# Designing a nanobody against an octopus p14-like protein

The target is octopus P subunit p14-like isoform X2: MKTLKLQRIVVKSPLRNWFLLVKIEFADQNNTIKAASFKSLLLMAVRSLHGEIAASANIFVRKFDEQKLETILMVPHTHLLHLWTSIITVTNLCDKACTLHVLQVSQHLMAIGNSSRQLSYPT

The starting nanobody, numbered sequentially, is: QLQLVESGGGLVQAGGSMRLSCAASGSTAGHTMGWHRQAPGKQRELVAAILRGRTLYDDSVKGRFTISRDNTKNTVYLQMNSLKVEDTAVYYCARDKSPYSPDLYWGQGTQVTVSS

Predicted structure:
Amino acid sequence: MKTLKLQRIVVKSPLRNWFLLVKIEFADQNNTIKAASFKSLLLMAVRSLHGEIAASANIFVRKFDEQKLETILMVPHTHLLHLWTSIITVTNLCDKACTLHVLQVSQHLMAIGNSSRQLSYPT
Amino acid sequence: QLQLVESGGGLVQAGGSMRLSCAASGSTAGHTMGWHRQAPGKQRELVAAILRGRTLYDDSVKGRFTISRDNTKNTVYLQMNSLKVEDTAVYYCARDKSPYSPDLYWGQGTQVTVSS
């Protein structure tokens, strides 16, 4: 007859992840970057601005389009603002001047980019 | 200790509009300000944030909600248009504890109820 005290432990909601669609705009349109370099430099920006604990968050690059310079980042709910504030402070990647644009934020990966794809809805 | 006081909540019909205000007892300039909401049975979630003129919106509210701030009044606003029943929640104002801290000060919340 155990468990009455365990019933006081409310089952927490599942850990929620957020997805950010980010566009990389270099001042020189000939510049590009690889996914691994981008992730490394982004984590350095998070560490520089918010410290090592914030930088240890599970930030994942879910997609990286090298031609469009667009990426989908996944981050836990608890670190969404850490990531966002770091993104908006970035002014260069590998000493190449740039701006990062957060185009879309969603709790659902499938929602990312769907508005542009909904123009071709055949029924 | 910073105090954040939300106001402007209440009952509104679906399709309607409402503006929330959050007055801070201290400076808002240079700080991240935001609105979060908590619907019944759900966790608190980000709605919108603003820092140095840059804004972030959850996809479910983008195009319908607008966050703004007036640093001379230490006040942040959330203009909510085209309200849906799904927007029903307690809305919380937040400010970072410092520009370098991920921790937030929270307001007490204001109820927004959208009826169909």
């Amino acid at each position: 007859m155990k468990t009455l005290k365990l019933q006081r432990i409310v089952v927490k909601s599942p850990l929620r992840n957020w997805f950010l669609l980010v566009k990389i705009e270099f001042a020189d349109q000939n510049n590009t970057i690889k996914a691994a370099s981008f992730k490394s430099l982004l984590l350095m920006a998070v560490r520089s601005l918010h410290g090592e604990i914030a930088a240890s968050a599970n930030i994942f690059v879910r997609k990286f389009d090298e031609q469009k310079l667009e990426t989908i980042l996944m981050v836990p709910h608890t670190h969404l603002l850490h990531l966002w504030t770091s993104i908006i402070t970035v002014t260069n990647l590998c000493d190449k001047a740039c701006t990062l644009h957060v185009l879309q934020v969603s709790q659902h990966l499938m929602a990312i980019g769907n508005s542009s794809r909904q123009l071709s809805y055949p029924t | 200790q910073l105090q954040l006081v939300e106001s402007g909540g209440g009952l509104v019909q679906a399709g309607g509009s409402m503006r929330l205000s959050c007055a801070a007892s201290g400076s808002t300039a240079g700080h991240t300000m935001g609105w979060h909401r908590q619907a019944p049975g759900k966790q608190r979630e980000l709605v919108a944030a603003i820092l140095r003129g840059r804004t972030l919106y959850d996809d479910s509210v983008k195009g319908r909600f607008t966050i703004s701030r007036d640093n001379t009044k230490n006040t942040v606003y959330l203009q909510m248009n085209s309200l849906k029943v799904e927007d029903t929640a307690v809305y919380y104002c937040a400010r970072d504890k410092s520009p370098y801290s991920p921790d937030l000060y929270w307001g007490q919340g204001t109820q927004v109820t959208v009826s169909s």

Nothing here is measured; all structures and effects on binding are computed predictions.

## CDR2 and CDR3 against the target helices

Round 1 makes Leu51Phe in the binder's CDR2, plus Pro99Ser and Tyr100Gly in CDR3. Leu51 rests against target Trp84, Thr85 and Ile88, Tyr100 meets target Leu49, and Pro99 has no lasting partner. The predicted effect on binding is favorable, and all three carry forward.

Phe51 keeps target Trp84 and Thr85, and Ser99 hydrogen-bonds to the target's Leu49 backbone. The backbones of binder Gly100 and Ser101 bond to target His50 and His82, respectively, while binder Asp59 loses target Ser106. Glycine's flexibility may let the loop settle closer, though no single mutation can claim the gain.

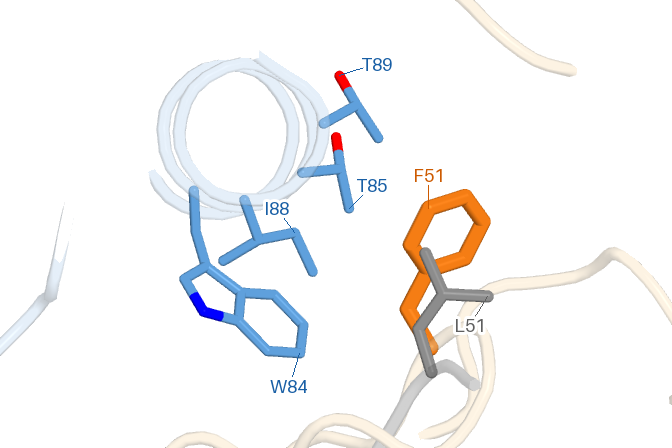
Leu51Phe beside target Trp84, Thr85 and Ile88, with the old side chain gray, the new one orange and target residues blue. Here and below, any dashes link polar atoms that lie close in one sampled model; the text goes by what most predictions agree on, which may be fewer bonds.

Round 2 tries Gly100Pro and Pro102Ala, where Gly100 bonds to target His50 and Pro102 leans on target His82. Honestly, the modelled mutant looks like a step backward from the best design so far. Pro100 only grazes target His50 and Ile53, and Ala102 meets target His79. Proline is rigid and lacks a backbone NH, which may spoil the loop's fit.

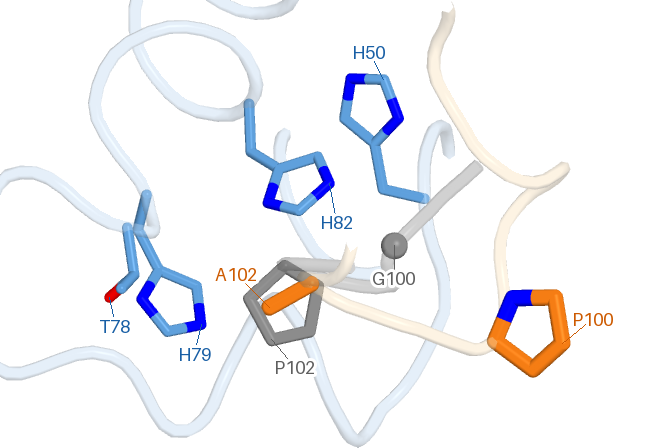
Gly100Pro and Pro102Ala near target His50, His79 and His82, with the old binder overlaid on the new pose.

Round 3 combines Phe51Tyr, Arg54Ile and Asp58Tyr in CDR2. Phe51 touches target Trp84 and Thr85, Arg54 target Ile88, and Asp58 target Trp18. Given these mutations, the binder is predicted to bind far worse. No reliable complex emerges, so contacts cannot tell us why.

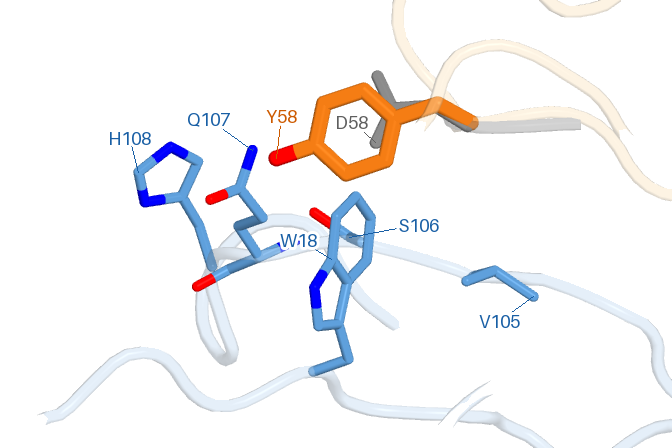
Asp58Tyr near target Trp18 and Gln107, overlaid on the earlier pose.

Round 4 makes Phe51Ser, Arg54Val and Gly100Gln, changing two contacts with the target's Trp84 to Ile88 stretch and one with its His50. The predicted effect is strongly detrimental. The binder's placement becomes uncertain, perhaps because smaller CDR2 side chains cover less of that hydrophobic helix.

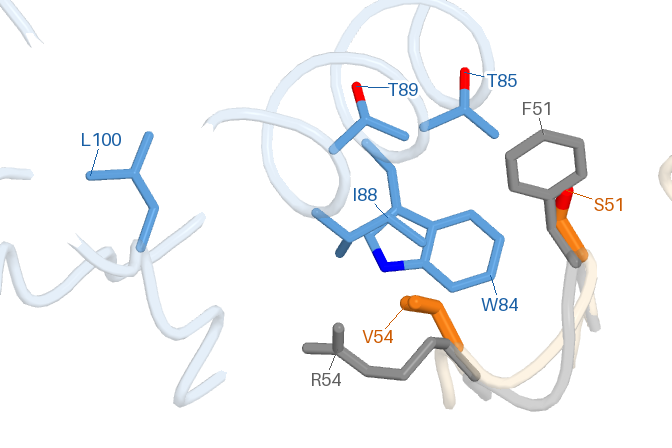
Phe51Ser and Arg54Val near target Trp84 and Ile88, overlaid on the earlier pose.

Round 5 tries Phe51His, Asp96Glu and Gly100Asp. Phe51 covers target Trp84 and Thr85, Gly100 bonds to target His50, and CDR3's Asp96 has no regular contact. Honestly, the prediction looks like a big step backward. There is no dependable pose; the cost of burying more polar groups is one possible cause.

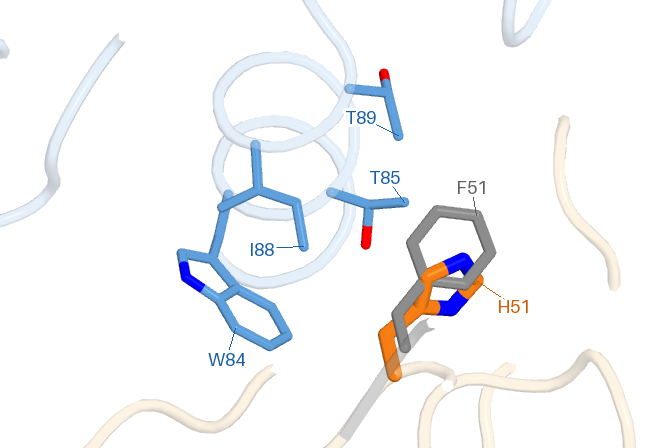
Phe51His beside target Trp84, Thr85 and Ile88.

Round 6 makes Phe51Tyr, Leu56Met and Tyr57Trp in CDR2. Phe51 and Leu56 share target Trp84, and Leu56 also meets target Val105, which Tyr57 just brushes. With these mutations, the binder is expected to bind much worse. Tyr51 adds target Ile88 and Thr89, Met56 adds target Leu80, and Trp57 stays peripheral. The contacts don't explain the loss: touching more need not mean fitting better.

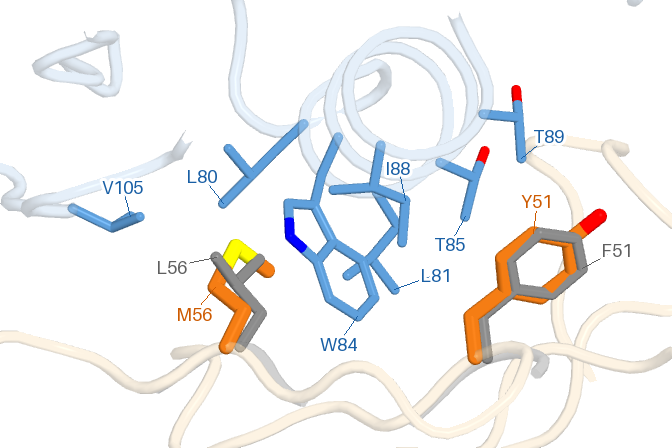
Phe51Tyr and Leu56Met among target Leu80, Trp84, Thr89 and Val105.

Round 7 pairs Arg54Leu with Ser99Tyr. Arg54 lies against target Ile88, and Ser99 bonds to the target's Leu49 backbone. The computed effect is strongly detrimental, with no trustworthy placement. Leucine seems a natural partner for isoleucine, but it may lack arginine's reach, or tyrosine may crowd CDR3.

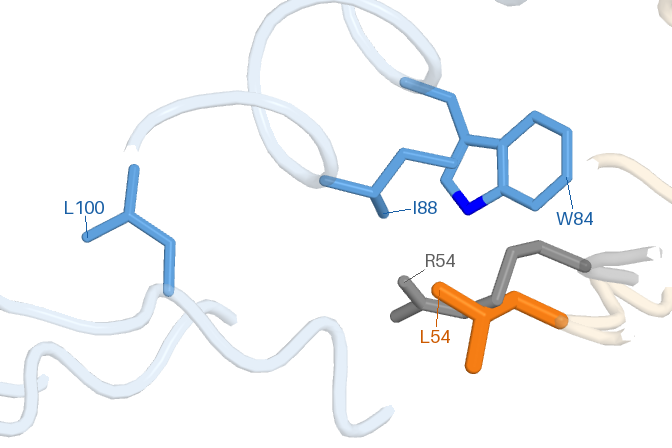
Arg54Leu near target Trp84, Ile88 and Leu100.

Round 8 makes Phe51Leu and Gly100Tyr, restoring the starting residues opposite target Trp84 and His50. Honestly, this mutant looks like a step backward in predicted binding. Leu51 regains target Ile88, but Tyr100 only skims target Leu49 and His50, without the backbone hydrogen bond. Since Ser99 remains, Phe51, Gly100 or both evidently contribute to the first round's gain.

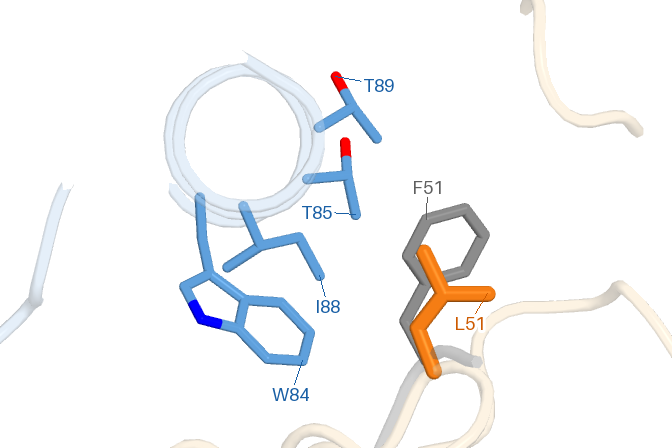
Phe51Leu beside target Trp84, Thr85 and Ile88.

## Around target Trp84, His82 and Trp18

Round 9 tries Ala49Leu and Ser101Leu. CDR2's Ala49 sits against target Trp84, and the Ser101 backbone bonds to target His82. Given both leucines, the binder is predicted to bind far worse. The model finds no convincing complex, possibly because one or both sites lack room.

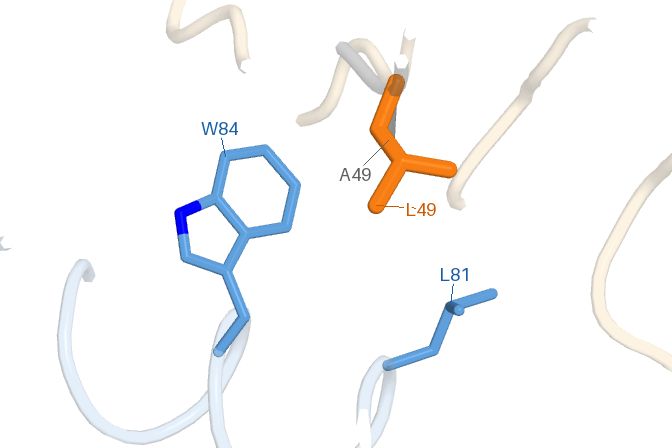
Ala49Leu beside target Leu81 and Trp84.

Round 10 makes Phe51Glu and Asp58Ser, whose old side chains touch target Trp84 and Thr85, and target Trp18, respectively. The expected effect on binding is strongly detrimental. The pose is unresolved, but a carboxylate would plausibly be a poor substitute for a ring against tryptophan.

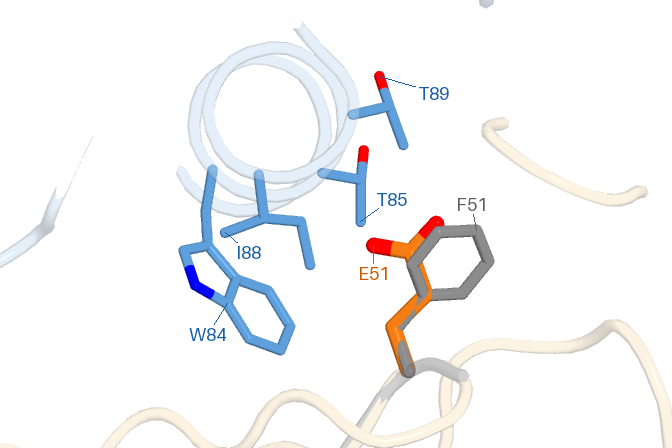
Phe51Glu near target Trp84 and Thr85, overlaid on the earlier pose.

Round 11 pairs Asp58Gln with Asp103Ser. Asp58 rests on target Trp18, while CDR3's Asp103 has no consistent partner. Honestly, the modelled mutant looks like an improvement, and it becomes the best design so far.

Gln58 keeps target Trp18, and Ser103 remains unengaged. Binder Phe51 picks up target Ile88, and framework Asp59 trades target Gln104 for packing against target Val105 and a hydrogen bond to target Ser106. A neutral amide may suit tryptophan better than a charge does, but both mutations remove a negative charge, and either could be responsible.

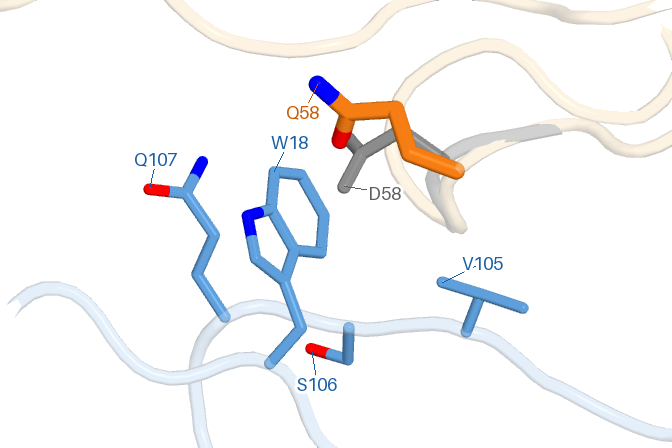
Asp58Gln near target Trp18, Val105 and Ser106.

## The CDR3 backbone and neighboring CDR2 side chains

Round 12 tries Gly100Leu and Pro102Gly. The Gly100 backbone now bonds to target His82 and the target's His50 backbone, while Pro102 brushes target Thr78, His79 and His82. With this pair, the binder is predicted to bind worse. Leu100 presses against target His50 and Gly102 stays marginal, but binder positions 100 and 101 lose their hydrogen bonds. Side-chain packing apparently fails to replace them.

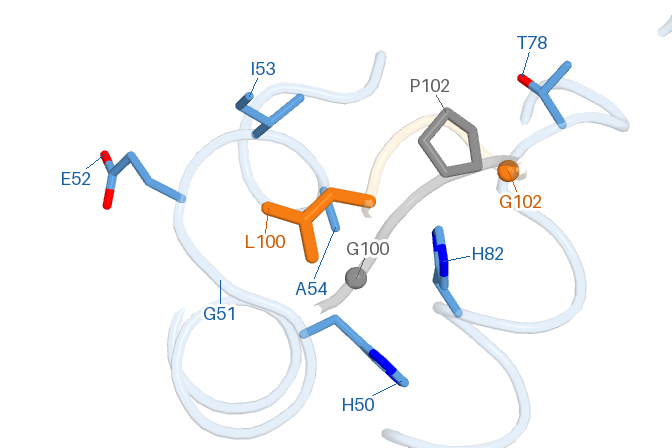
Gly100Leu and Pro102Gly near target His50, Thr78 and His82.

Round 13 makes Phe51Ile and Ser99Asn. Phe51 spans target Trp84, Thr85 and Ile88, while Ser99 now only grazes target His50. The predicted effect is strongly detrimental, leaving no credible pose. Branched isoleucine may fit the helix less well than a flat ring, though Asn99 could also matter.

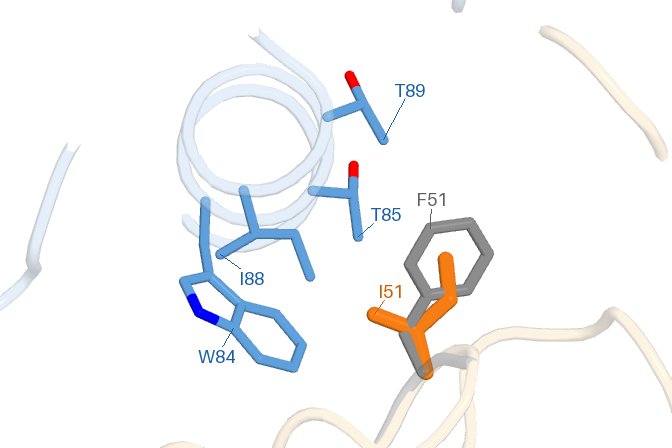
Phe51Ile near target Trp84 and Ile88, overlaid on the earlier pose.

Round 14 combines Phe51Asn, on that same helical patch, with Gln58Tyr, opposite target Trp18. Honestly, the prediction looks like a large step backward. Asn51 loses target Thr85, which binder Thr32 now hydrogen-bonds, and Tyr58 adds target Ser106 and Gln107. Gly100 still bonds to target His50, but no longer backbone to backbone, and Ser101 loses target His82. The missing ring and altered CDR3 bonds may outweigh the additions.

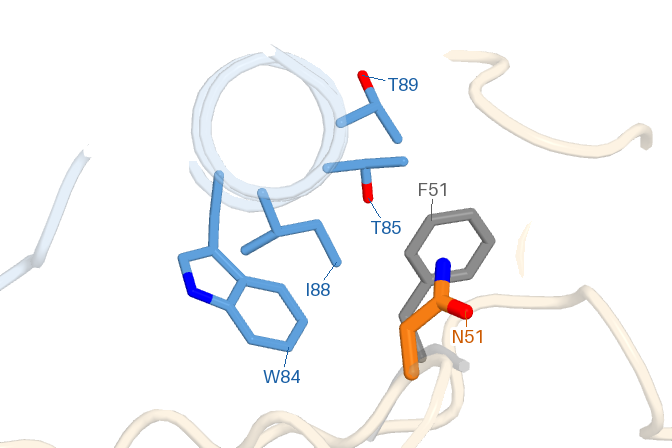
Phe51Asn beside target Trp84, Thr85 and Ile88.

Round 15 tries Ile50Met, Gln58Leu and Pro102Arg. Binder Ile50 skims target Trp84, Gln58 meets target Trp18, and Pro102 brushes target Thr78, His79 and His82. Given all three, the binder is expected to bind far worse. Met50 and Leu58 keep the same partners, and Arg102 gains packing and a backbone bond with target His82. Gly100 again loses its backbone-to-backbone pairing with target His50, which may contribute.

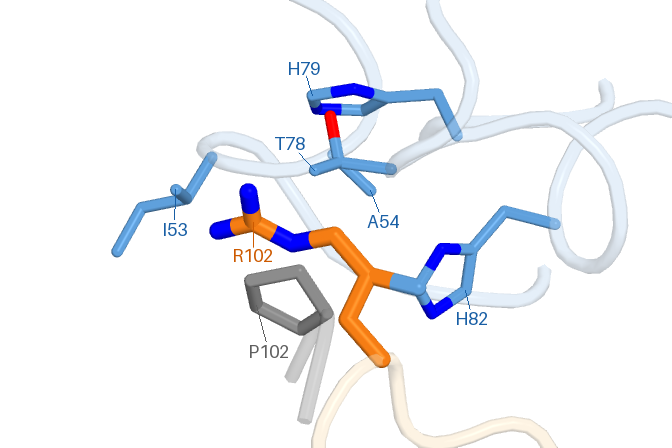
Pro102Arg near target Thr78, His79 and His82.

Round 16 makes Ala49Ile and Ser99Arg, where Ala49 abuts target Trp84 and Ser99 lightly touches target His50. The computed effect is strongly detrimental. The binder cannot be placed reliably; as in round 9, crowding at position 49 is plausible but unproven.

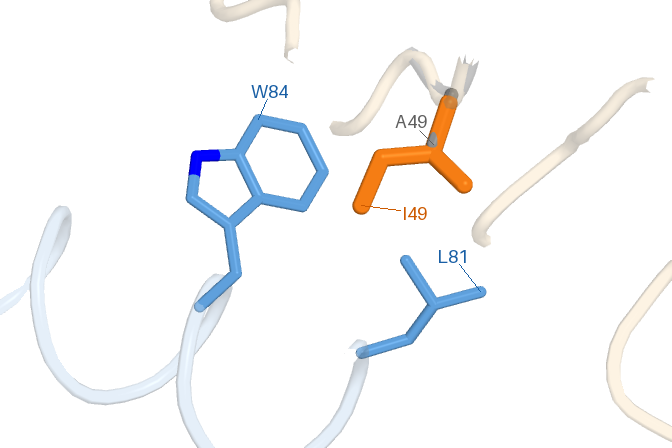
Ala49Ile near target Leu81 and Trp84, overlaid on the earlier pose.

## The whole interface

The best design overall comes from round 11 and carries Leu51Phe, Asp58Gln, Pro99Ser, Tyr100Gly and Asp103Ser. It is predicted to bind far better than the start, with a confidently modelled interface.

Its sequence is: QLQLVESGGGLVQAGGSMRLSCAASGSTAGHTMGWHRQAPGKQRELVAAIFRGRTLYQDSVKGRFTISRDNTKNTVYLQMNSLKVEDTAVYYCARDKSSGSPSLYWGQGTQVTVSS

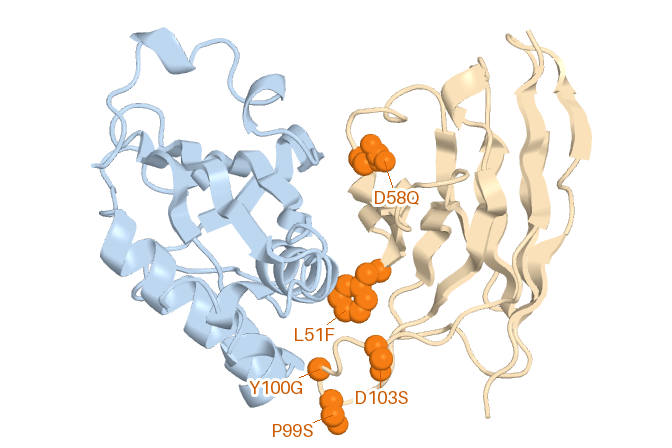
The final complex, with the target pale blue, the binder pale orange and side chains that differ from the start as orange spheres.

The predictions favor hydrophobic cover around target Trp84 and Ile88, supplied by the binder's small Ala49, aromatic Phe51, aliphatic Leu56 and long Arg54. Opposite target Trp18, they favor neutral, polar Gln58. In CDR3, they favor small Ser99, Gly100 and Ser101 beside Pro102, with the loop's backbone bonding to target His50 and His82.

The binder's framework also carries the interface, though it is never varied. Gln43 and Arg44 bond to target Arg16, and Glu45 to target Gln107. Leu46 covers target Trp18, Leu80 and Leu81, while Asp59 and Lys62 bond along the target strand from Leu103 to Ser106.

Designs fare worse in the predictions when they replace binder Phe51 or Arg54, add bulk at 49 or 99 through 101, or trade CDR3 backbone bonds for extra packing. Every round changes several residues, so these preferences rest on combinations rather than on isolated mutations.